Q: How does an antibody grip a site where acidic and basic side chains mingle with tryptophans, and where a loop and its neighboring strands offer backbone groups to pair with? The target is a DUF5666 domain-containing protein from an Acidobacteriota bacterium.

Target sequence: MTRTLTAALVAVLTAGAAYAHHSYGAYYENQTITIEGTLETIRFANPHVIMTLRTDAQQLYTLEWQNLVQLRHGNVGPTTLKAGDRIVVIGSPPRDPSSHMITLLREISRPSDGWRWRRTTRQ

Starting antibody Fv: VH: DVQLVESGGGLVQPGGSRKLSCSASGFTISSYNMHWVRQAPEKGLEWVAYIFYIGSIKYYADTVKGRFTISRDDPKNTLFLQMTSLRSEDTAMYYCVRMDIQQTGEVEIFWGQGTTLTVSS VL: DIVMTQATSSVPVTPGESVSISCRSSKSLVQSDGYTALYWFLQRPGQSPQLLIYRASNRASGVPDRFSGSGSGTAFTLTISRLEAEDVGVYYCMQFGNGKWTFGAGTKLELK

Predicted complex (target, then binder):
Amino acid sequence: MTRTLTAALVAVLTAGAAYAHHSYGAYYENQTITIEGTLETIRFANPHVIMTLRTDAQQLYTLEWQNLVQLRHGNVGPTTLKAGDRIVVIGSPPRDPSSHMITLLREISRPSDGWRWRRTTRQ
Amino acid sequence: DVQLVESGGGLVQPGGSRKLSCSASGFTISSYNMHWVRQAPEKGLEWVAYIFYIGSIKYYADTVKGRFTISRDDPKNTLFLQMTSLRSEDTAMYYCVRMDIQQTGEVEIFWGQGTTLTVSS
Amino acid sequence: DIVMTQATSSVPVTPGESVSISCRSSKSLVQSDGYTALYWFLQRPGQSPQLLIYRASNRASGVPDRFSGSGSGTAFTLTISRLEAEDVGVYYCMQFGNGKWTFGAGTKLELK
């Protein structure tokens, strides 16, 4: 059963650029959760596109997407998603749930117009 | 091959209830966005309802909101339209429709053959 | 809510001619990804509708190149060059936005 996580409190991490190596050890890599909310910010840049998503419960999640080359191959560009879009995201939850960071995104979809992105291959 | 086969139509009295079914084959129904579209005799097309592939998200036309419920049974690969408080204006051919918008931008839309509902006293 | 208007309900046609069908929306159909959420369908007599054009100007798979769509924003045109007898039927424009489909009233092409 896929669960939608709803949680309180904003933890804002200003992530520095992770250029050489990215570790997923802080995540349950083989698990997924599904989060629905309104996209607030998107930083469309290497090494990973970073987004923030606000749920109906007012919990803010930080979403780590792919790099620009990977996303271009999937027909995702800087205007594909915008602030205000309501989206559904499936990705790997963090081991520390208070971080509210989601990575290894498998799917992103926008019900209002049927737009959908799926991860093809990773690893 | 993709196939969509609607059933469950027929004659119903006003105020009555009916559940339409759409059997899907050739694809997994829970992976796609599904719609119901209807067409009254000698009239144009009217969209009725939409269930997003994440099956908790549903949309309805204003003309049916509160009376109709779209749902699906994923193990049976079947889409449903539960209709209540039926009115004569609900008389129509009802189509089951699969819409797929791929991330490449390509769009595919498949229509069933329809099932006829007649609401008449 | 978005209103889709096909002002012309019927057009008598002759095979071989070029025909244009208009559709207007009450609001812009341009989405945030730059695509226009405008679709054209043909319903031939006794048949289910079929998709002709998606996203204003793209032909669906198997649709002959005599069909073309154009327009942006709020005004759209479907053009059929070198019309064939099998092209008669009712043409619908449709928008998909805010989780809803909205059809125009349809434009019937019928042989003179």

A: It has to match shape, charge and hydrogen bonding together. All structures and binding effects here are computed, not measured. Numbering runs sequentially along each chain, without an antibody scheme.

Q: Heavy-chain I101, in CDR-H3, rests against target G114. True or false: I101→V is predicted to favor binding.

A: False; predicted binding is about the same, so the start remains the baseline. Valine touches target G114 and W115, while light-chain Q31 loses contact with target D113. These changes may offset each other.

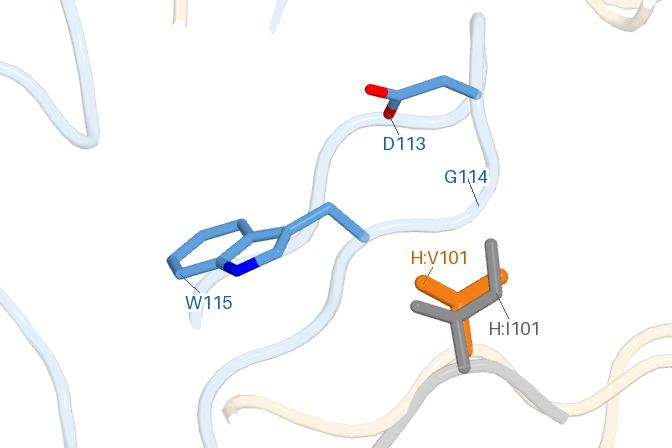
Heavy-chain I101→V by target D113, G114 and W115, with the old side chain gray, the new one orange and target residues blue. Dashes in these pictures mark polar contacts in a single prediction; the discussion ignores those that don't recur across predictions.

Q: Heavy-chain Y50 hydrogen-bonds to the backbone of target P111, and light-chain F96 lies against target D113 and G114. Is a variant combining heavy-chain Y50→W and I101→K with light-chain F96→V predicted to strengthen or weaken binding?

A: To weaken it greatly. No reliable bound arrangement emerges, and no single mutation can take the blame.

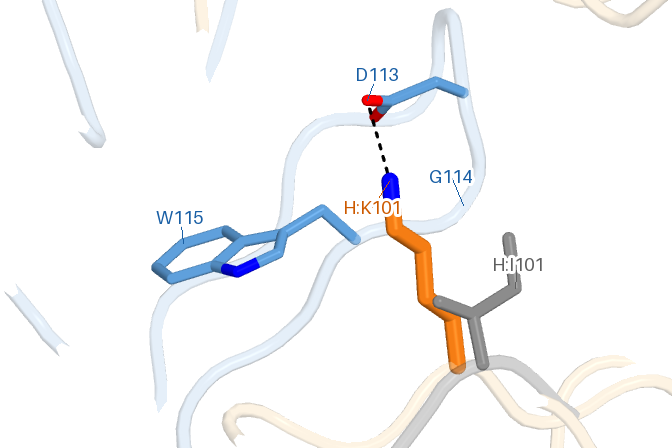
Heavy-chain I101→K by target D113, G114 and W115.

Q: Light-chain Q31, in CDR-L1, touches target D113. Does Q31→R reduce predicted affinity?

A: No, it raises it, and this variant becomes the baseline. Arginine keeps that contact and adds a salt bridge to D113, while light-chain D33 gains a backbone hydrogen bond with target T79. These gains probably outweigh repulsion from nearby target R110.

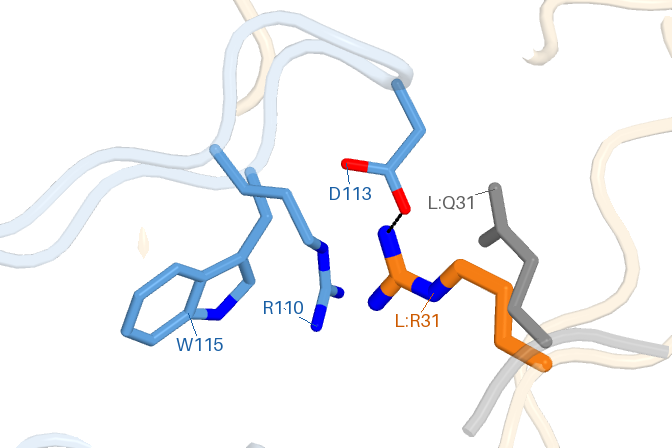
Light-chain Q31→R by target R110, D113 and W115.

Q: Heavy-chain Y59, in CDR-H2, leans on target P111. Tighter or looser binding after Y59→M?

A: Looser, the prediction says. Methionine still reaches P111, so the contacts alone don't explain it. A flat aromatic face may suit the proline ring better than a flexible chain does.

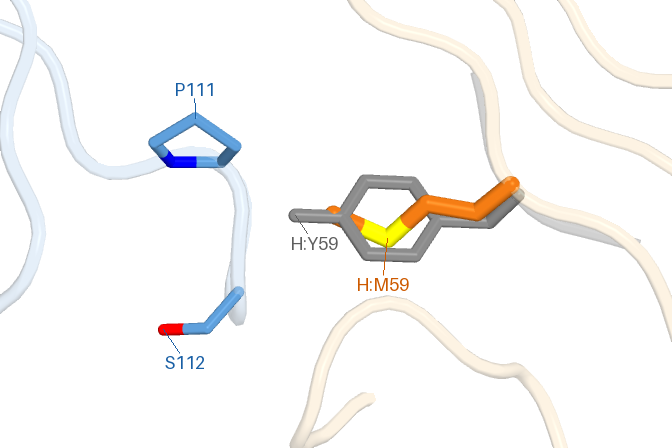
Heavy-chain Y59→M by target P111 and S112.

Q: Does heavy-chain Y50→R, replacing the CDR-H2 tyrosine that bonds to the target P111 backbone, improve complementarity?

A: No, predicted binding worsens sharply, and the antibody cannot be placed with confidence. Arginine can donate hydrogen bonds too, but its charge and shape probably fit poorly here.

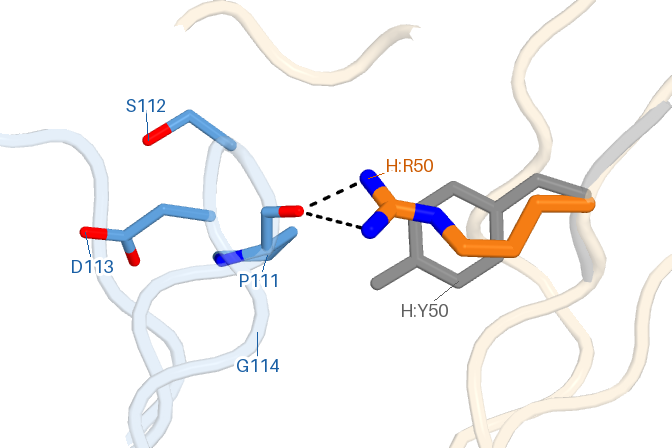
Heavy-chain Y50→R by target P111 through G114.

Q: Light-chain F96, in CDR-L3, covers target D113 and G114. True or false: F96→H would favor binding relative to the baseline.

A: False; it is predicted to disfavor binding strongly. Histidine hydrogen-bonds to the backbone of target S112 and D113 but no longer covers G114, and light-chain S32 loses its bonds to target T79. The new bonds may not repay the cost of taking a polar ring out of water.

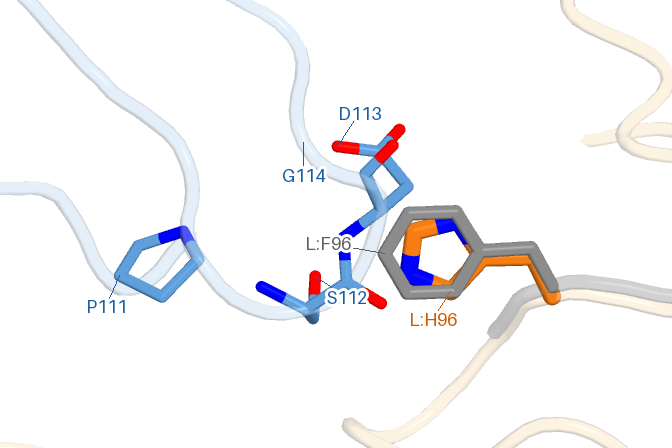
Light-chain F96→H by target P111 through G114.

Q: Heavy-chain Y50→I puts a branched hydrocarbon where tyrosine bonds to target P111. Is this variant predicted to strengthen or weaken binding?

A: To weaken it severely, again without a trustworthy model of the complex. Taken with arginine, this suggests the position needs tyrosine's ring and hydroxyl, though their contributions aren't separated.

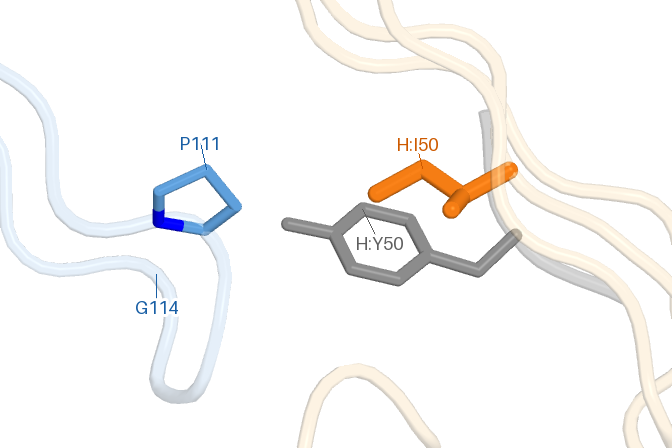
Heavy-chain Y50→I by target P111 and G114.

Q: Light-chain R31 lies against target D113 and forms a salt bridge with it, close to target R110. Does R31→K reduce predicted affinity?

A: Yes, it reduces it. Lysine keeps the salt bridge but not the packing, and light-chain S32 and D33 each lose a hydrogen bond to target T79, although light-chain Y35 now touches D113. Charge alone seems insufficient; arginine's broad guanidinium group may matter.

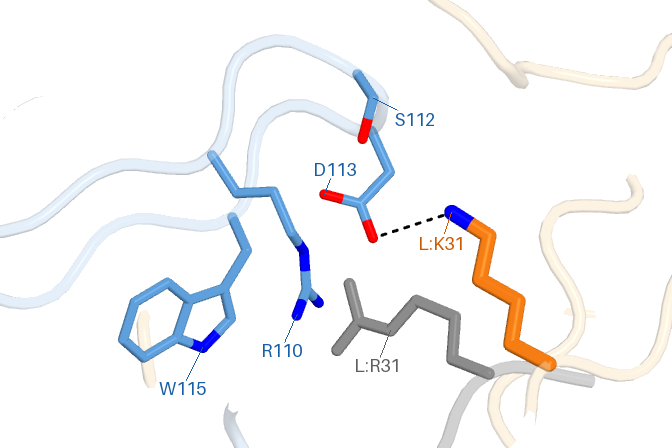
Light-chain R31→K by target R110, S112, D113 and W115.

Q: Tighter or looser after light-chain R31→G, which removes the side chain paired with target D113?

A: Predicted to be looser. Glycine makes no lasting contact. Light-chain Y35 settles against target D113 and W115, and light-chain D33 against target T79, but apparently they cannot replace the arginine.

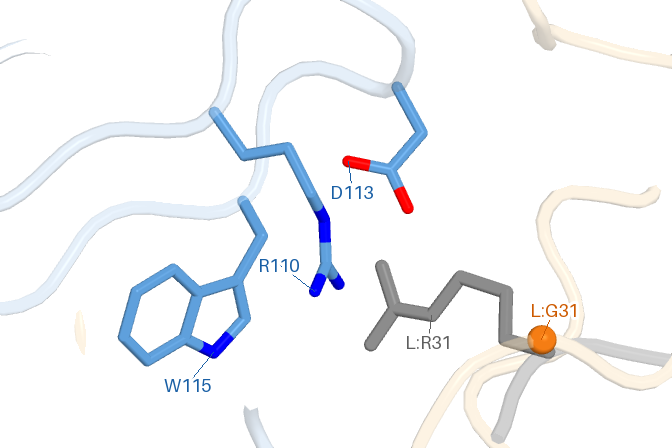
Light-chain R31→G by target R110, D113 and W115.

Q: Light-chain F96→Y adds a hydroxyl to the ring over target D113 and G114. Does it improve complementarity?

A: No, modelled binding becomes far worse. Tyrosine touches the same residues, so the contacts offer no explanation. Together with histidine, it suggests a snug spot that tolerates polar groups poorly.

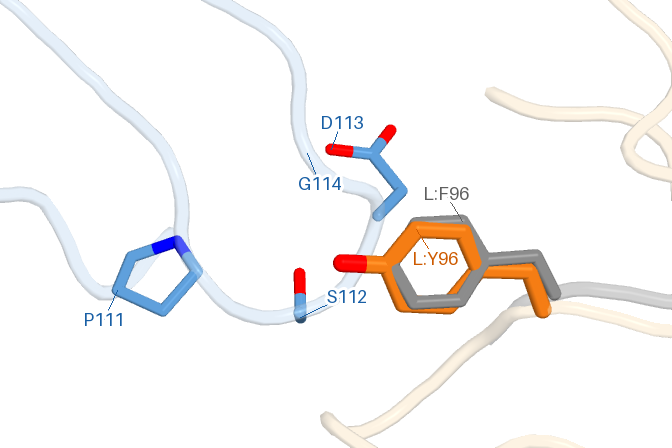
Light-chain F96→Y by target P111 through G114.

Q: Heavy-chain I57, in CDR-H2, touches target P111. True or false: I57→L would favor binding.

A: False; predicted binding is essentially unaffected, and isoleucine stays. Leucine touches target E36 and P111. Elsewhere, light-chain R31 switches its salt bridge from target D113 to D85, and hydrogen bonds to target N75 and R116 disappear. Either hydrophobic shape seems acceptable here.

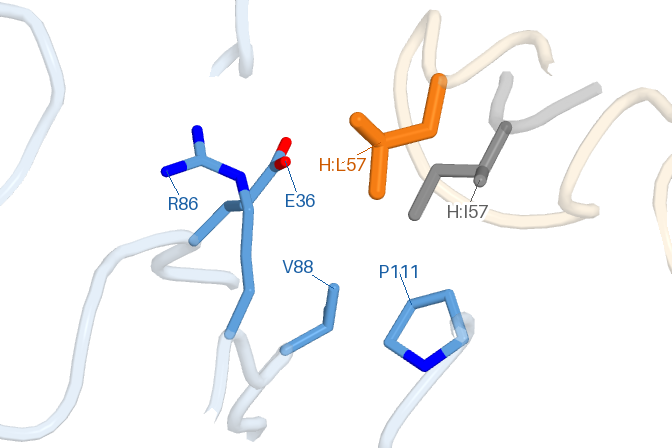
Heavy-chain I57→L by target E36, R86, V88 and P111.

Q: Heavy-chain Y32 has no stable target contact. Heavy-chain Q103 hydrogen-bonds with target G74, N75 and R118 and rests on W117, while light-chain G99 pairs backbones with target S112. Is combining heavy-chain Y32→F and Q103→S with light-chain G99→S predicted to strengthen or weaken binding?

A: To strengthen it, and all three enter the baseline. Heavy-chain S103 loses the bond to target R118 but keeps the other partners, adds target W115 and pairs backbones with target R116. Heavy-chain F32 only grazes R116, and light-chain S99 keeps the backbone bond. Light-chain R31 moves from target D113 to D85 and T80, while light-chain S32 lets go of target T79. The smaller residue at 103 may let CDR-H3 lie closer to the strand, but no variant isolates it.

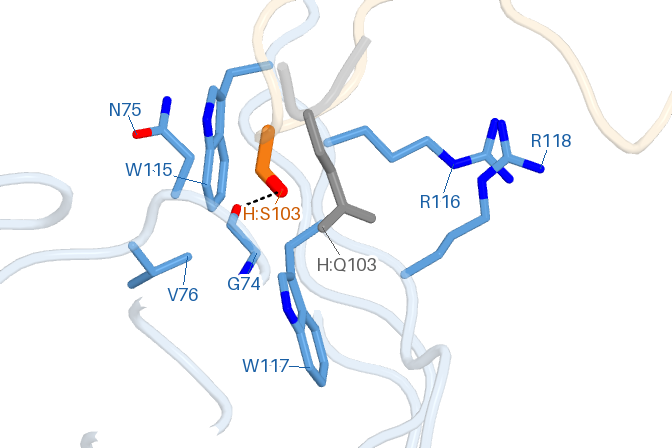
Heavy-chain Q103→S by target G74 through V76 and W115 through R118.

Q: In this baseline, heavy-chain I101 touches target G114 and W115 and pairs backbones with target R116. Does I101→V reduce predicted affinity here?

A: No, it raises it, and valine is carried forward. The contacts are unchanged and don't explain the gain. Since the same mutation is neutral in the starting design, a smaller side chain may help only once CDR-H3 pairs with the strand.

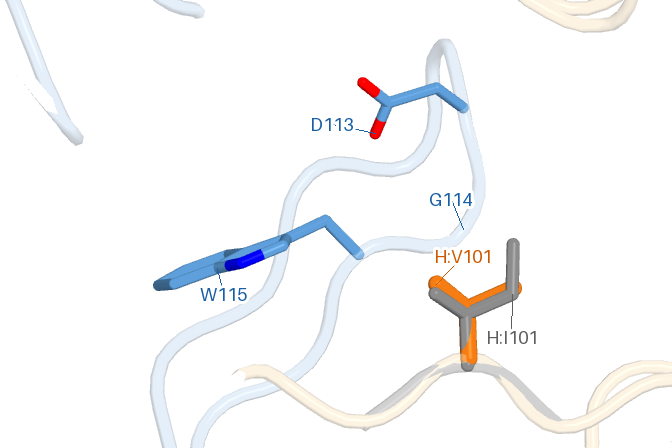
Heavy-chain I101→V by target D113, G114 and W115.

Q: Heavy-chain F52, in CDR-H2, spans target V88, S109 and P111. Tighter or looser after F52→G?

A: Looser, by prediction. Glycine holds no steady contact, and heavy-chain S31, Y50 and Y53 lose hydrogen bonds to target R116, P111 and S109, respectively. Heavy-chain Y50 and I54 gain some packing, apparently too little. The ring probably both covers this patch and positions its neighbors.

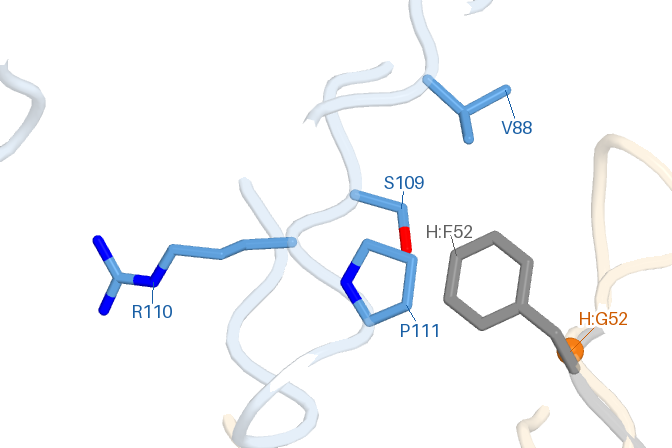
Heavy-chain F52→G by target V88, S109, R110 and P111.

Q: Which design comes out best overall?

A: The one carrying heavy-chain Y32→F, I101→V and Q103→S with light-chain Q31→R and G99→S. It is predicted to bind far better than the start, with a confidently modelled interface.

Its sequence: VH: DVQLVESGGGLVQPGGSRKLSCSASGFTISSFNMHWVRQAPEKGLEWVAYIFYIGSIKYYADTVKGRFTISRDDPKNTLFLQMTSLRSEDTAMYYCVRMDVQSTGEVEIFWGQGTTLTVSS VL: DIVMTQATSSVPVTPGESVSISCRSSKSLVRSDGYTALYWFLQRPGQSPQLLIYRASNRASGVPDRFSGSGSGTAFTLTISRLEAEDVGVYYCMQFGNSKWTFGAGTKLELK

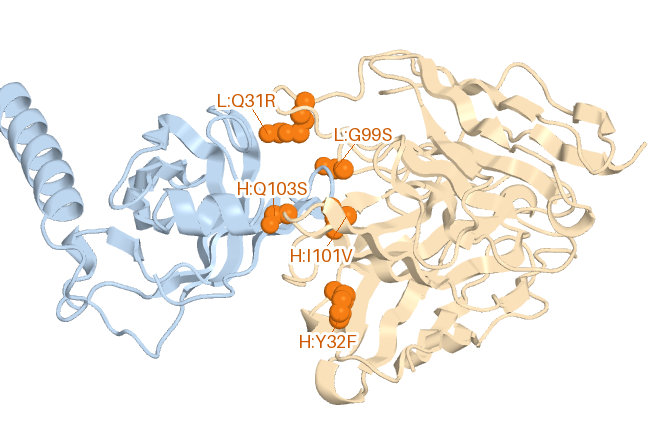
The whole final complex, with the target pale blue, the binder pale orange and side chains that differ from the start as orange spheres.

Q: What does this target want from a binder?

A: The predictions favor aromatic side chains around the target's P111 loop: heavy-chain Y50 to bond with its backbone, heavy-chain F52 and Y59 against the proline, and nonpolar light-chain F96 over target D113 and G114. Heavy-chain position 57 accepts isoleucine or leucine. At light-chain position 31 they favor arginine, within reach of target D113 or D85, over glutamine, lysine or glycine. Along target W115 to W117, they favor compact heavy-chain V101 and S103, both pairing backbones with target R116, though valine's benefit depends on context and serine is only assessed alongside other mutations.

They argue against replacing heavy-chain Y50, stripping the rings from heavy-chain 52 or 59, or adding polarity at light-chain 96, even when that creates new hydrogen bonds.